The starting design was a 125-residue nanobody set against a plant 7,8-dihydroneopterin aldolase, an enzyme of folate synthesis. All structures and binding effects described here were predicted by computation, and none was measured.

Target sequence: MSDPNGDKLILRGMIFHGYHGVYDEEKKLGQKFLVDADVWTDLSKACNSDNIEDSISYGAIYRIVKAVVEGPPFSLLEAVAASIAKGVFERFPSATSIRVRVGKPHVAVKGSVDYLGVEIFRRNPSSNKEI

Starting nanobody, numbered sequentially rather than by an antibody scheme: EVQLVESGGGLVQPGGSLRLSCAASGFDFYLAWMSWVRQAPGKGLEWVATISAFGGREYYVDSVKGRFTISRDNAKKSLYLQMNSLRAEDTAVYYCARVKLGTSYYIPELEYDHRGQGTLVTVSS

Predicted structure:
């Protein structure tokens, strides 16, 4: 049972150029994608030890996000977000859950929207198997 | 130094199976999209399969769908290709390749920044 308001790491405002999307211009020209992530994990050991090895590396989370967004494209932002979550859980079994927001800032002002995005929450499957 | 070393090739009869392996070193394997590409005698390179960095997405050329399975083990830094129901046209040198991070992607025409020396698969009766 995870603590719904437990300790977490926060990454905000990660921006990368990617080619995700269903439209030809998105696949050809690409665009900026904005990513925020919250990663829940027990930080009590790191809080006491002041040792980076007792926490989860922000740099590693950043590199996972970068690899997904700059990598080969998905059609849907939901798939981008899910891939980020999967990558974090595969790298960090100690992460209990993650919230990922992936958005496309509106680069052409022809429509009625300034921002499009998805936000997902995922529990780590490995945490459900621990006793 | 990035290294990719393929193994598991050999001579097999049509309808048979082989499992190719690729040992990776010198980079953060779990962050990389990886492919198998092949080169038949006298022909150019052909894309065979691609797997996403965390193994959630798999892509195959139409000619191998349902017969080949790409997989990876990030803890062992290894990439695999299970080849079933092999046909004579599958005869080729098979290469493990790392997808180059870049500006645009079309899976069948991905760019690669490293590839191994290859392993020969011969399908012959």
């Amino acid at each position: 049972m995870s603590d719904p308001n437990g300790d977490k790491l926060i990454l905000r405002g990660m921006i990368f150029h990617g080619y995700h999307g269903v439209y030809d211009e998105e696949k050809k020209l690409g665009q900026k994608f904005l990513v925020d992530a919250d990663v829940w994990t027990d930080l009590s050991k790191a809080c006491n030890s002041d040792n980076i090895e007792d926490s989860i590396s922000y740099g590693a989370i950043y590199r996972i996000v970068k690899a997904v967004v700059e990598g080969p494209p998905f059609s849907l932002l939901e798939a981008v977000a899910a891939s980020i979550a999967k990558g974090v859980f595969e790298r960090f079994p100690s992460a209990t859950s993650i919230r990922v927001r992936v958005g496309k800032p509106h680069v052409a002002v022809k429509g009625s929207v300034d921002y499009l995005g998805v936000e997902i929450f995922r529990r780590n499957p490995s945490s459900n198997k621990e006793i | 130094e990035v290294q990719l070393v393929e193994s598991g090739g050999g001579l097999v009869q049509p309808g048979g199976s082989l499992r190719l392996s690729c040992a990776a070193s010198g980079f953060d394997f779990y962050l990389a999209w990886m492919s198998w590409v092949r080169q038949a005698p006298g022909k150019g390179l052909e894309w065979v399969a691609t797997i996403s960095a965390f193994g959630g997405r798999e892509y195959y050329v139409d000619s191998v769908k349902g017969r080949f399975t790409i997989s990876r083990d990030n803890a062992k830094k290894s990439l695999y290709l299970q080849m079933n129901s092999l046909r004579a046209e599958d005869t080729a040198v098979y290469y493990c390749a790392r997808v180059k991070l870049g500006t645009s992607y079309y899976i069948p025409e991905l760019e690669y920044d490293h590839r191994g020396q290859g392993t020969l698969v011969t399908v012959s009766s």

The nanobody lay across two target helices and the loop between them. On the helices, its Tyr30, Leu31 and Phe54 converged on the target's Ile64, while framework Asn74 hydrogen-bonded to the target's Glu90. The binder's Trp33, Arg57 and Tyr105 met the stretch from Glu70 to Phe74, and its Thr103 reached the target's Tyr19. Each variant was made from the best design so far, the template, and compared with it.

## Leucine 31 to isoleucine

In CDR1, Leu31 rested on the target's Arg63, Ile64 and Ala67. The isoleucine variant was predicted to be the weaker binder. It could not be placed reliably on the target, so no contacts explained the loss. Moving the side chain's branch closer to the backbone may have spoiled its fit to the helix.

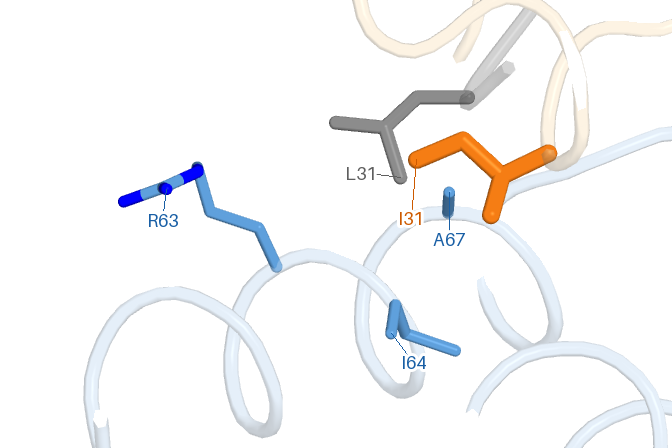
Leucine 31 (gray) to isoleucine (orange), with the target's Arg63, Ile64 and Ala67 in blue. Only one of the repeated predictions is pictured each time, with dashes for its possible hydrogen bonds; the text follows the consensus of the predictions, so the two can differ.

## Leucine 31 to tyrosine

The same leucine, over the target's Ile64 and Ala67, was swapped for tyrosine. The computed effect on binding was strongly destabilizing. Again no dependable pose emerged, though a long, rigid ring was plausibly too large for this site.

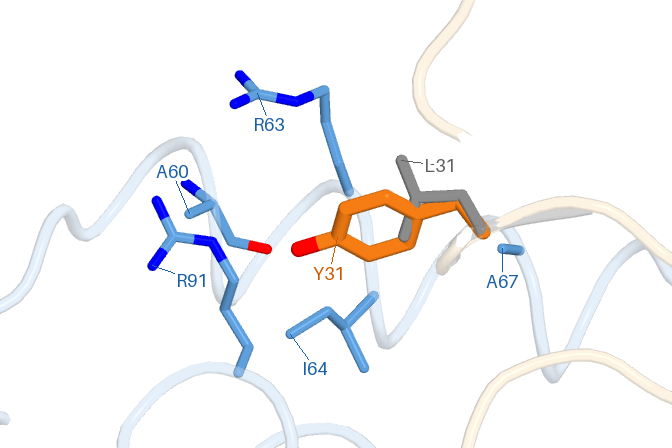
Leucine 31 to tyrosine, laid onto the template's pose near the target's Ala60, Arg63, Ile64, Ala67 and Arg91.

## Phenylalanine 54 to glycine

Phe54 in CDR2 bridged the target's helices, touching Ile64 and Val68 on one and Lys86 and Gly87 on the other. Swapping it for glycine was predicted to make the nanobody bind far worse. The variant's placement was uncertain, but removing the ring probably emptied a hydrophobic hollow, one left open partly because Gly87 has no side chain.

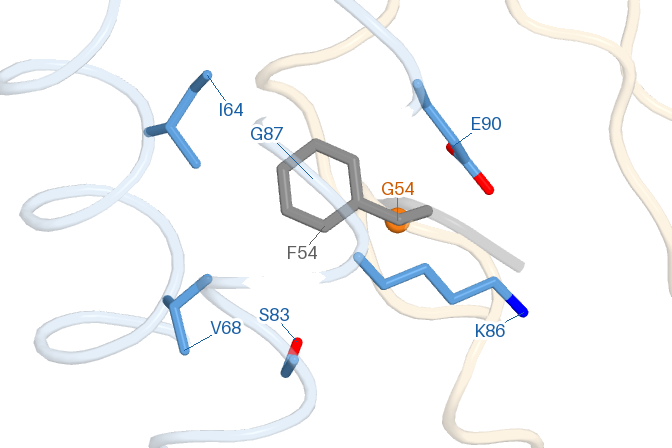
Phenylalanine 54 to glycine, among the target's Ile64, Val68, Lys86 and Gly87.

## Tyrosine 106 to glycine

Tyr106 in CDR3 had no lasting contact with the target. The glycine variant was modelled as the stronger binder and became the template.

Gly106 only grazed the target's Pro73, but contacts shifted along CDR3. The binder's Val99 and Leu110 settled on Pro72, and its Gly102 formed a backbone-to-backbone hydrogen bond with Glu70. Meanwhile its Thr103 eased off the target's Tyr19, and its Tyr105 off Gly71 and Pro72. The gain likely came from this reseating of the loop.

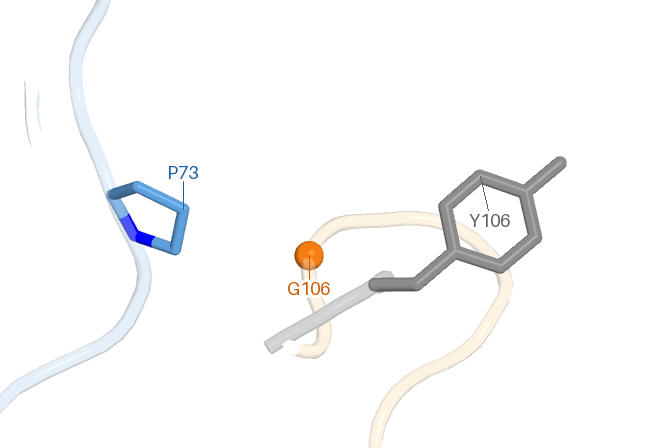
Tyrosine 106 to glycine, beside the target's Pro73.

## Leucine 110 to glycine

Leu110 in CDR3, newly seated on the target's Pro72, was cut back to glycine. The swap was predicted to destabilize binding. Gly110 made no persistent contact, suggesting that the leucine's nonpolar packing against the proline ring had been useful.

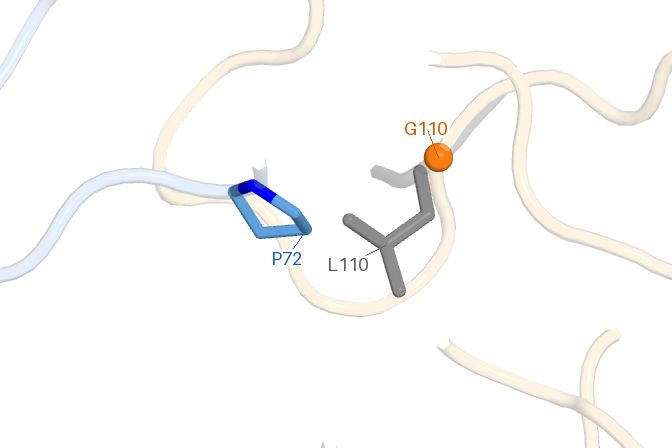
Leucine 110 to glycine, beside the target's Pro72.

## Arginine 57 to serine

Arg57 in CDR2 lay against the target's Phe74. With serine there, the nanobody was expected to bind worse. Ser57 merely brushed the target's Lys86, and the binder's Tyr30, Leu31 and Phe54 lost their packing on Ile64, Ala67 and Lys86, respectively. Losing arginine's length or charge apparently loosened the hold on the helices too.

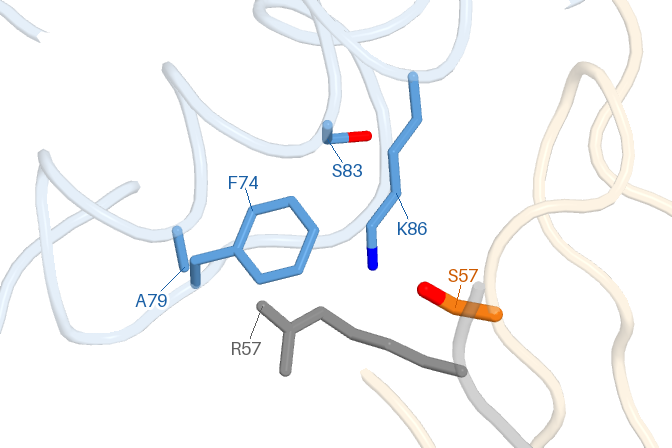
Arginine 57 to serine, with the target's Phe74, Ala79, Ser83 and Lys86.

## Tyrosine 30 to glutamine

Tyr30 in CDR1 leaned on the target's Ile64 and Arg91. The glutamine variant came out as the weaker binder in the prediction. Gln30 kept only a glancing contact with Arg91, and the binder's Phe54 slipped off Val68. A flexible polar amide was probably a poor substitute for a broad ring against isoleucine and arginine.

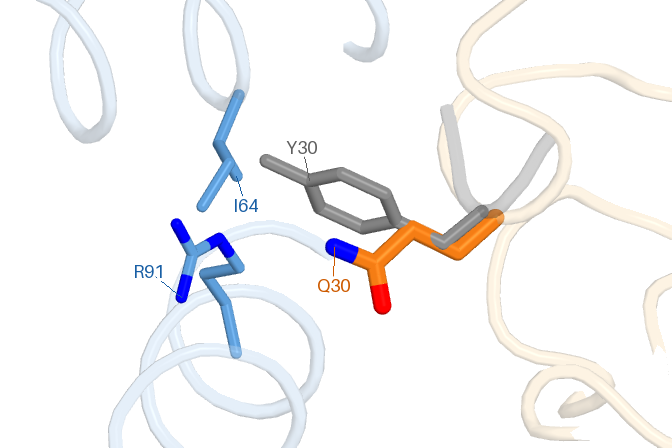
Tyrosine 30 to glutamine, with the target's Ile64 and Arg91.

## Arginine 57 to valine

The binder's Arg57, still against the target's Phe74, was next swapped for valine. The modelled effect on binding was destabilizing. Val57 found no steady partner. Short side chains, polar or hydrophobic, had now both lost ground, which pointed to a need for reach, positive charge or both.

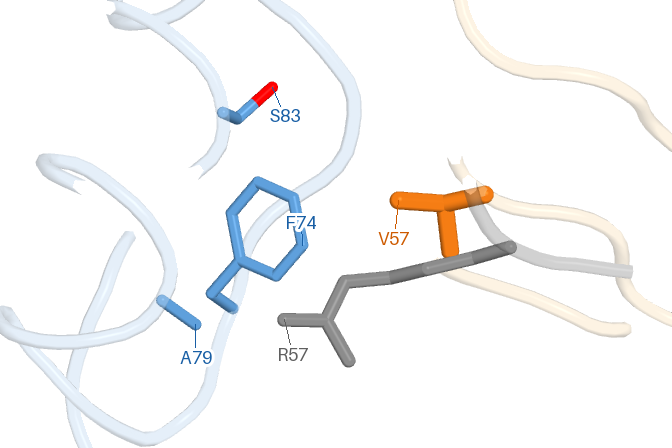
Arginine 57 to valine, with the target's Phe74, Ala79 and Ser83.

## Tryptophan 33 to leucine

In the template, Trp33 of CDR1 covered the target's Pro72 and Phe74. Swapping it for leucine made predicted binding worse. Leu33 reached only Pro72. The binder also lost the Gly102 hydrogen bond to Glu70, along with the packing of Val99 on Pro72 and Phe54 on Lys86.

Its Arg57 gained hydrogen bonds to the backbone of Pro72 and Pro73, and its Tyr105 packed against Pro73, but these did not compensate. The wide indole may have helped position the neighboring loops.

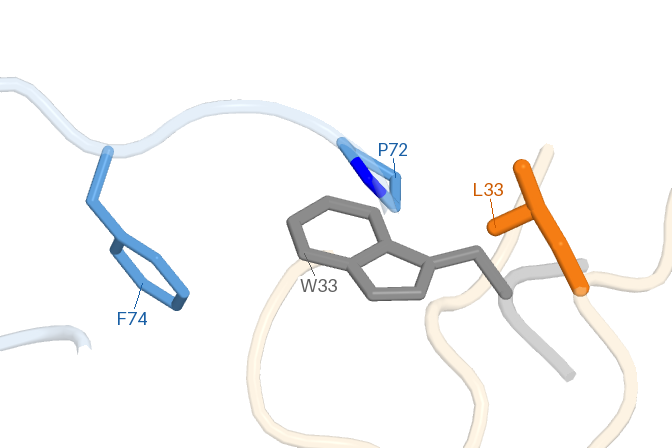
Tryptophan 33 to leucine, against the target's Pro72 and Phe74.

## Serine 104 to proline

Ser104 in CDR3 sat against the target's Tyr19. The proline variant was computed to be the stronger binder and was carried forward alongside Gly106. Pro104 touched the same tyrosine, so no new partner accounted for the gain. Proline packs well on aromatic rings and restricts the backbone, and either property could have helped.

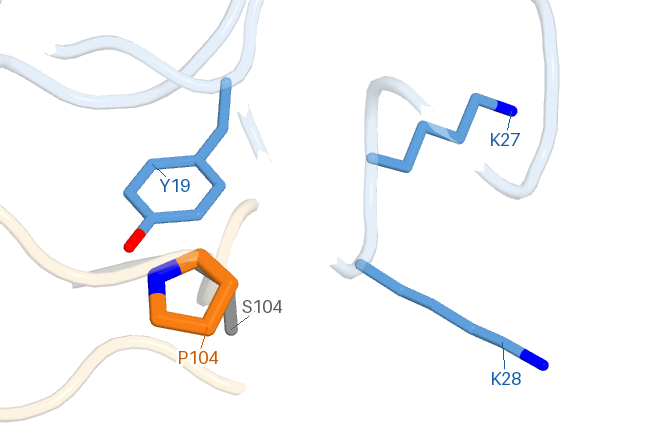
Serine 104 to proline, with the target's Tyr19, Lys27 and Lys28.

## Glycine 56 to alanine

Gly56 in CDR2, just within reach of the target's Lys86, was swapped for alanine. The prediction was that this destabilized binding. Ala56 actually packed more fully on Lys86, so the contacts did not explain the result. The turn may have needed a backbone geometry that glycine adopts more easily.

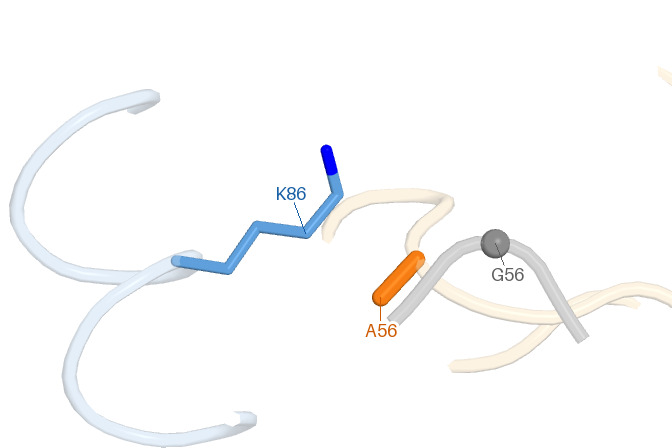
Glycine 56 to alanine, beside the target's Lys86.

## Leucine 31 to tryptophan

The binder's Leu31 still lay on the target's Arg63, Ile64 and Ala67. Tryptophan in its place was predicted to make the nanobody bind far worse. No trustworthy pose was found. As with tyrosine, the likeliest cause was a bulky ring crowding the helix.

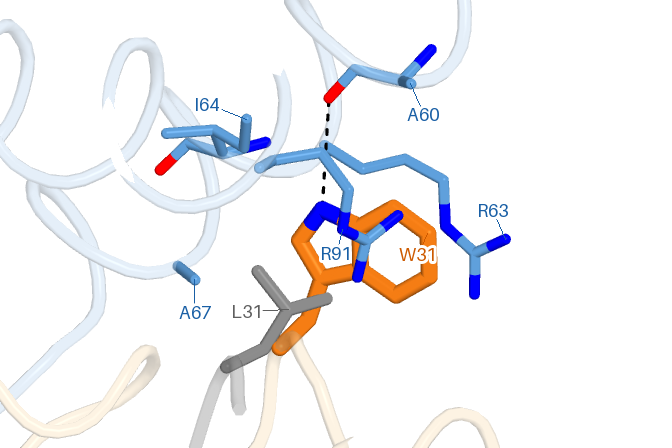
Leucine 31 to tryptophan, with the target's Ala60, Arg63, Ile64, Ala67 and Arg91.

## Leucine 31 to isoleucine, revisited

Isoleucine again replaced Leu31 over the target's Arg63, Ile64 and Ala67, now in the template carrying Pro104 and Gly106. This variant was also modelled as the weaker binder.

This time the pose was interpretable: Ile31 kept Ile64 and Ala67 but lost Arg63. The binder's Asp28 gained a salt bridge to Arg91, and its Tyr30 packed on Gly87 and hydrogen-bonded to that residue's backbone. Leucine's shape seemed to matter more than these additions.

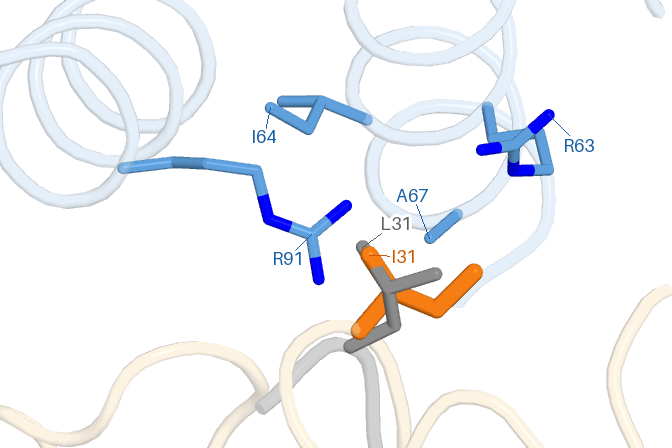
Leucine 31 to isoleucine, with the target's Arg63, Ile64, Ala67 and Arg91.

## Arginine 57 to lysine

The binder's Arg57, resting on the target's Phe74, was swapped for lysine. The change was predicted to stabilize binding and joined the template. Lys57 only skimmed Phe74, while the backbone of the binder's Gly55 gained a hydrogen bond to the target's Glu90. Taken with serine and valine, this suggested that a long, positive side chain mattered more than close packing on Phe74.

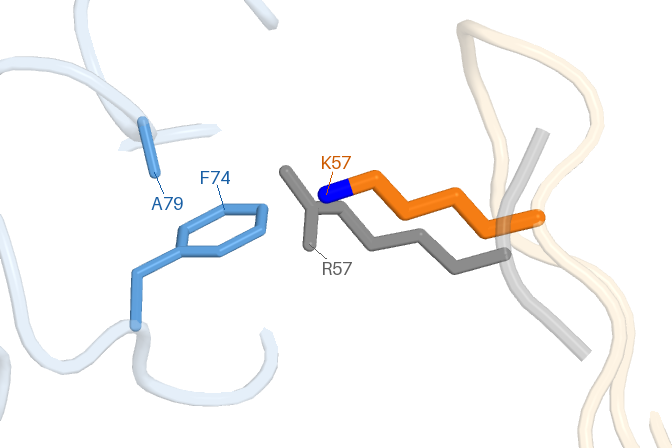
Arginine 57 to lysine, with the target's Phe74 and Ala79.

## Tyrosine 105 to histidine

Tyr105 in CDR3 now made only light contact with the target's Pro72 and Pro73. With histidine there, the nanobody was expected to bind about as well, and the template stayed. His105 touched the same prolines just as lightly, so neither ring appeared to contribute much.

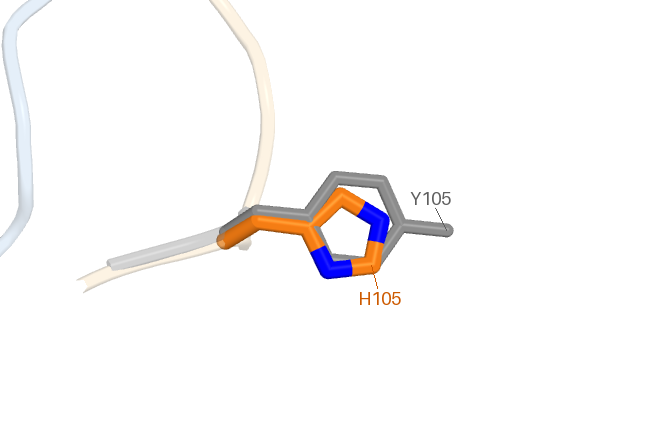
Tyrosine 105 to histidine, with no target residue near enough to be drawn.

## Threonine 103 to serine

Thr103 in CDR3 brushed the target's Tyr19 and Glu70. The serine variant was predicted to be neither clearly stronger nor weaker, and was not kept. Ser103 retained those faint contacts and added one with Pro73, while the binder's Val99 packed on Pro72. Threonine's methyl group seemed dispensable.

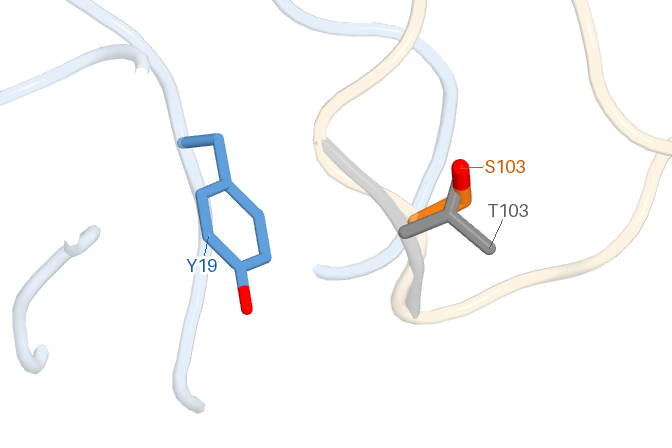
Threonine 103 to serine, beside the target's Tyr19.

## Glycine 106 to tryptophan

The binder's Gly106, which grazed the target's Pro73, was swapped for tryptophan. The computed effect on binding was roughly neutral, and glycine stayed. Trp106 packed against the target's Pro72. Because so large a ring was tolerated, the earlier gain from removing tyrosine was unlikely to be a simple matter of size. The new packing may have offset a cost of losing glycine.

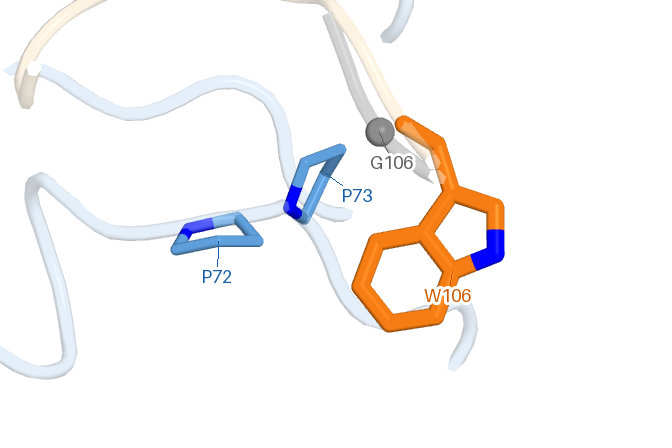
Glycine 106 to tryptophan, with the target's Pro72 and Pro73.

## Leucine 31 to tryptophan, revisited

With Lys57 in the template, tryptophan again replaced Leu31 against the target's Arg63, Ile64 and Ala67. The swap made predicted binding far worse. The variant once more lacked a reliable pose, consistent with a site that still had no room for an indole.

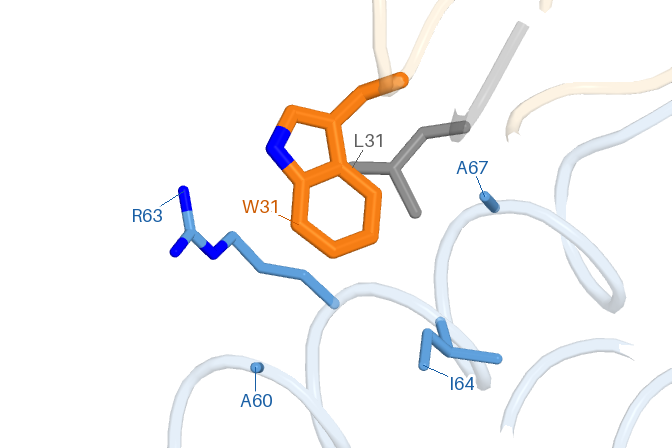
Leucine 31 to tryptophan, with the target's Ala60, Arg63, Ile64 and Ala67.

## The resulting design

The best design carried three swaps: tyrosine 106 to glycine, serine 104 to proline and arginine 57 to lysine. It was predicted to bind far better than the start, and its interface was modelled with confidence.

Final sequence: EVQLVESGGGLVQPGGSLRLSCAASGFDFYLAWMSWVRQAPGKGLEWVATISAFGGKEYYVDSVKGRFTISRDNAKKSLYLQMNSLRAEDTAVYYCARVKLGTPYGIPELEYDHRGQGTLVTVSS

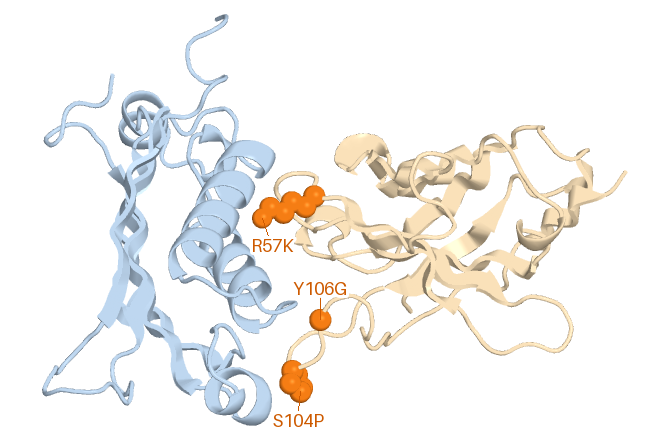
The final complex, with the target pale blue, the binder pale orange and the side chains changed from the start as orange spheres.

## What this target wanted

On the target's helices, the predictions favored a closely fitted hydrophobic cluster around Ile64. The binder supplied it with an aromatic ring at 30, leucine specifically at 31, and phenylalanine at 54. Polar contacts flanked this cluster in the final model, where the binder's Asp28 formed a salt bridge with Arg63 and its Gly55 backbone bonded to Glu90. CDR2 did best with glycine at 56 and a long, positive side chain at 57, preferably lysine.

On the target's loops, the predictions favored large nonpolar side chains over Pro72, namely the binder's Trp33 and Leu110, and a proline at 104 against Tyr19. CDR3 sat with Leu101 against the target's Glu70 and Gly102 bonded to its backbone. Glycine was preferred to tyrosine at binder position 106, although tryptophan did about as well as glycine, and positions 103 and 105 tolerated the conservative swaps tried.

The changes to avoid in the binder, by these predictions, were aromatic rings or isoleucine at 31, smaller side chains at 30, 33, 54 and 110, alanine at 56, and short, neutral residues at 57. Extra contacts alone were a poor guide, since several variants gained them and were still predicted to bind worse.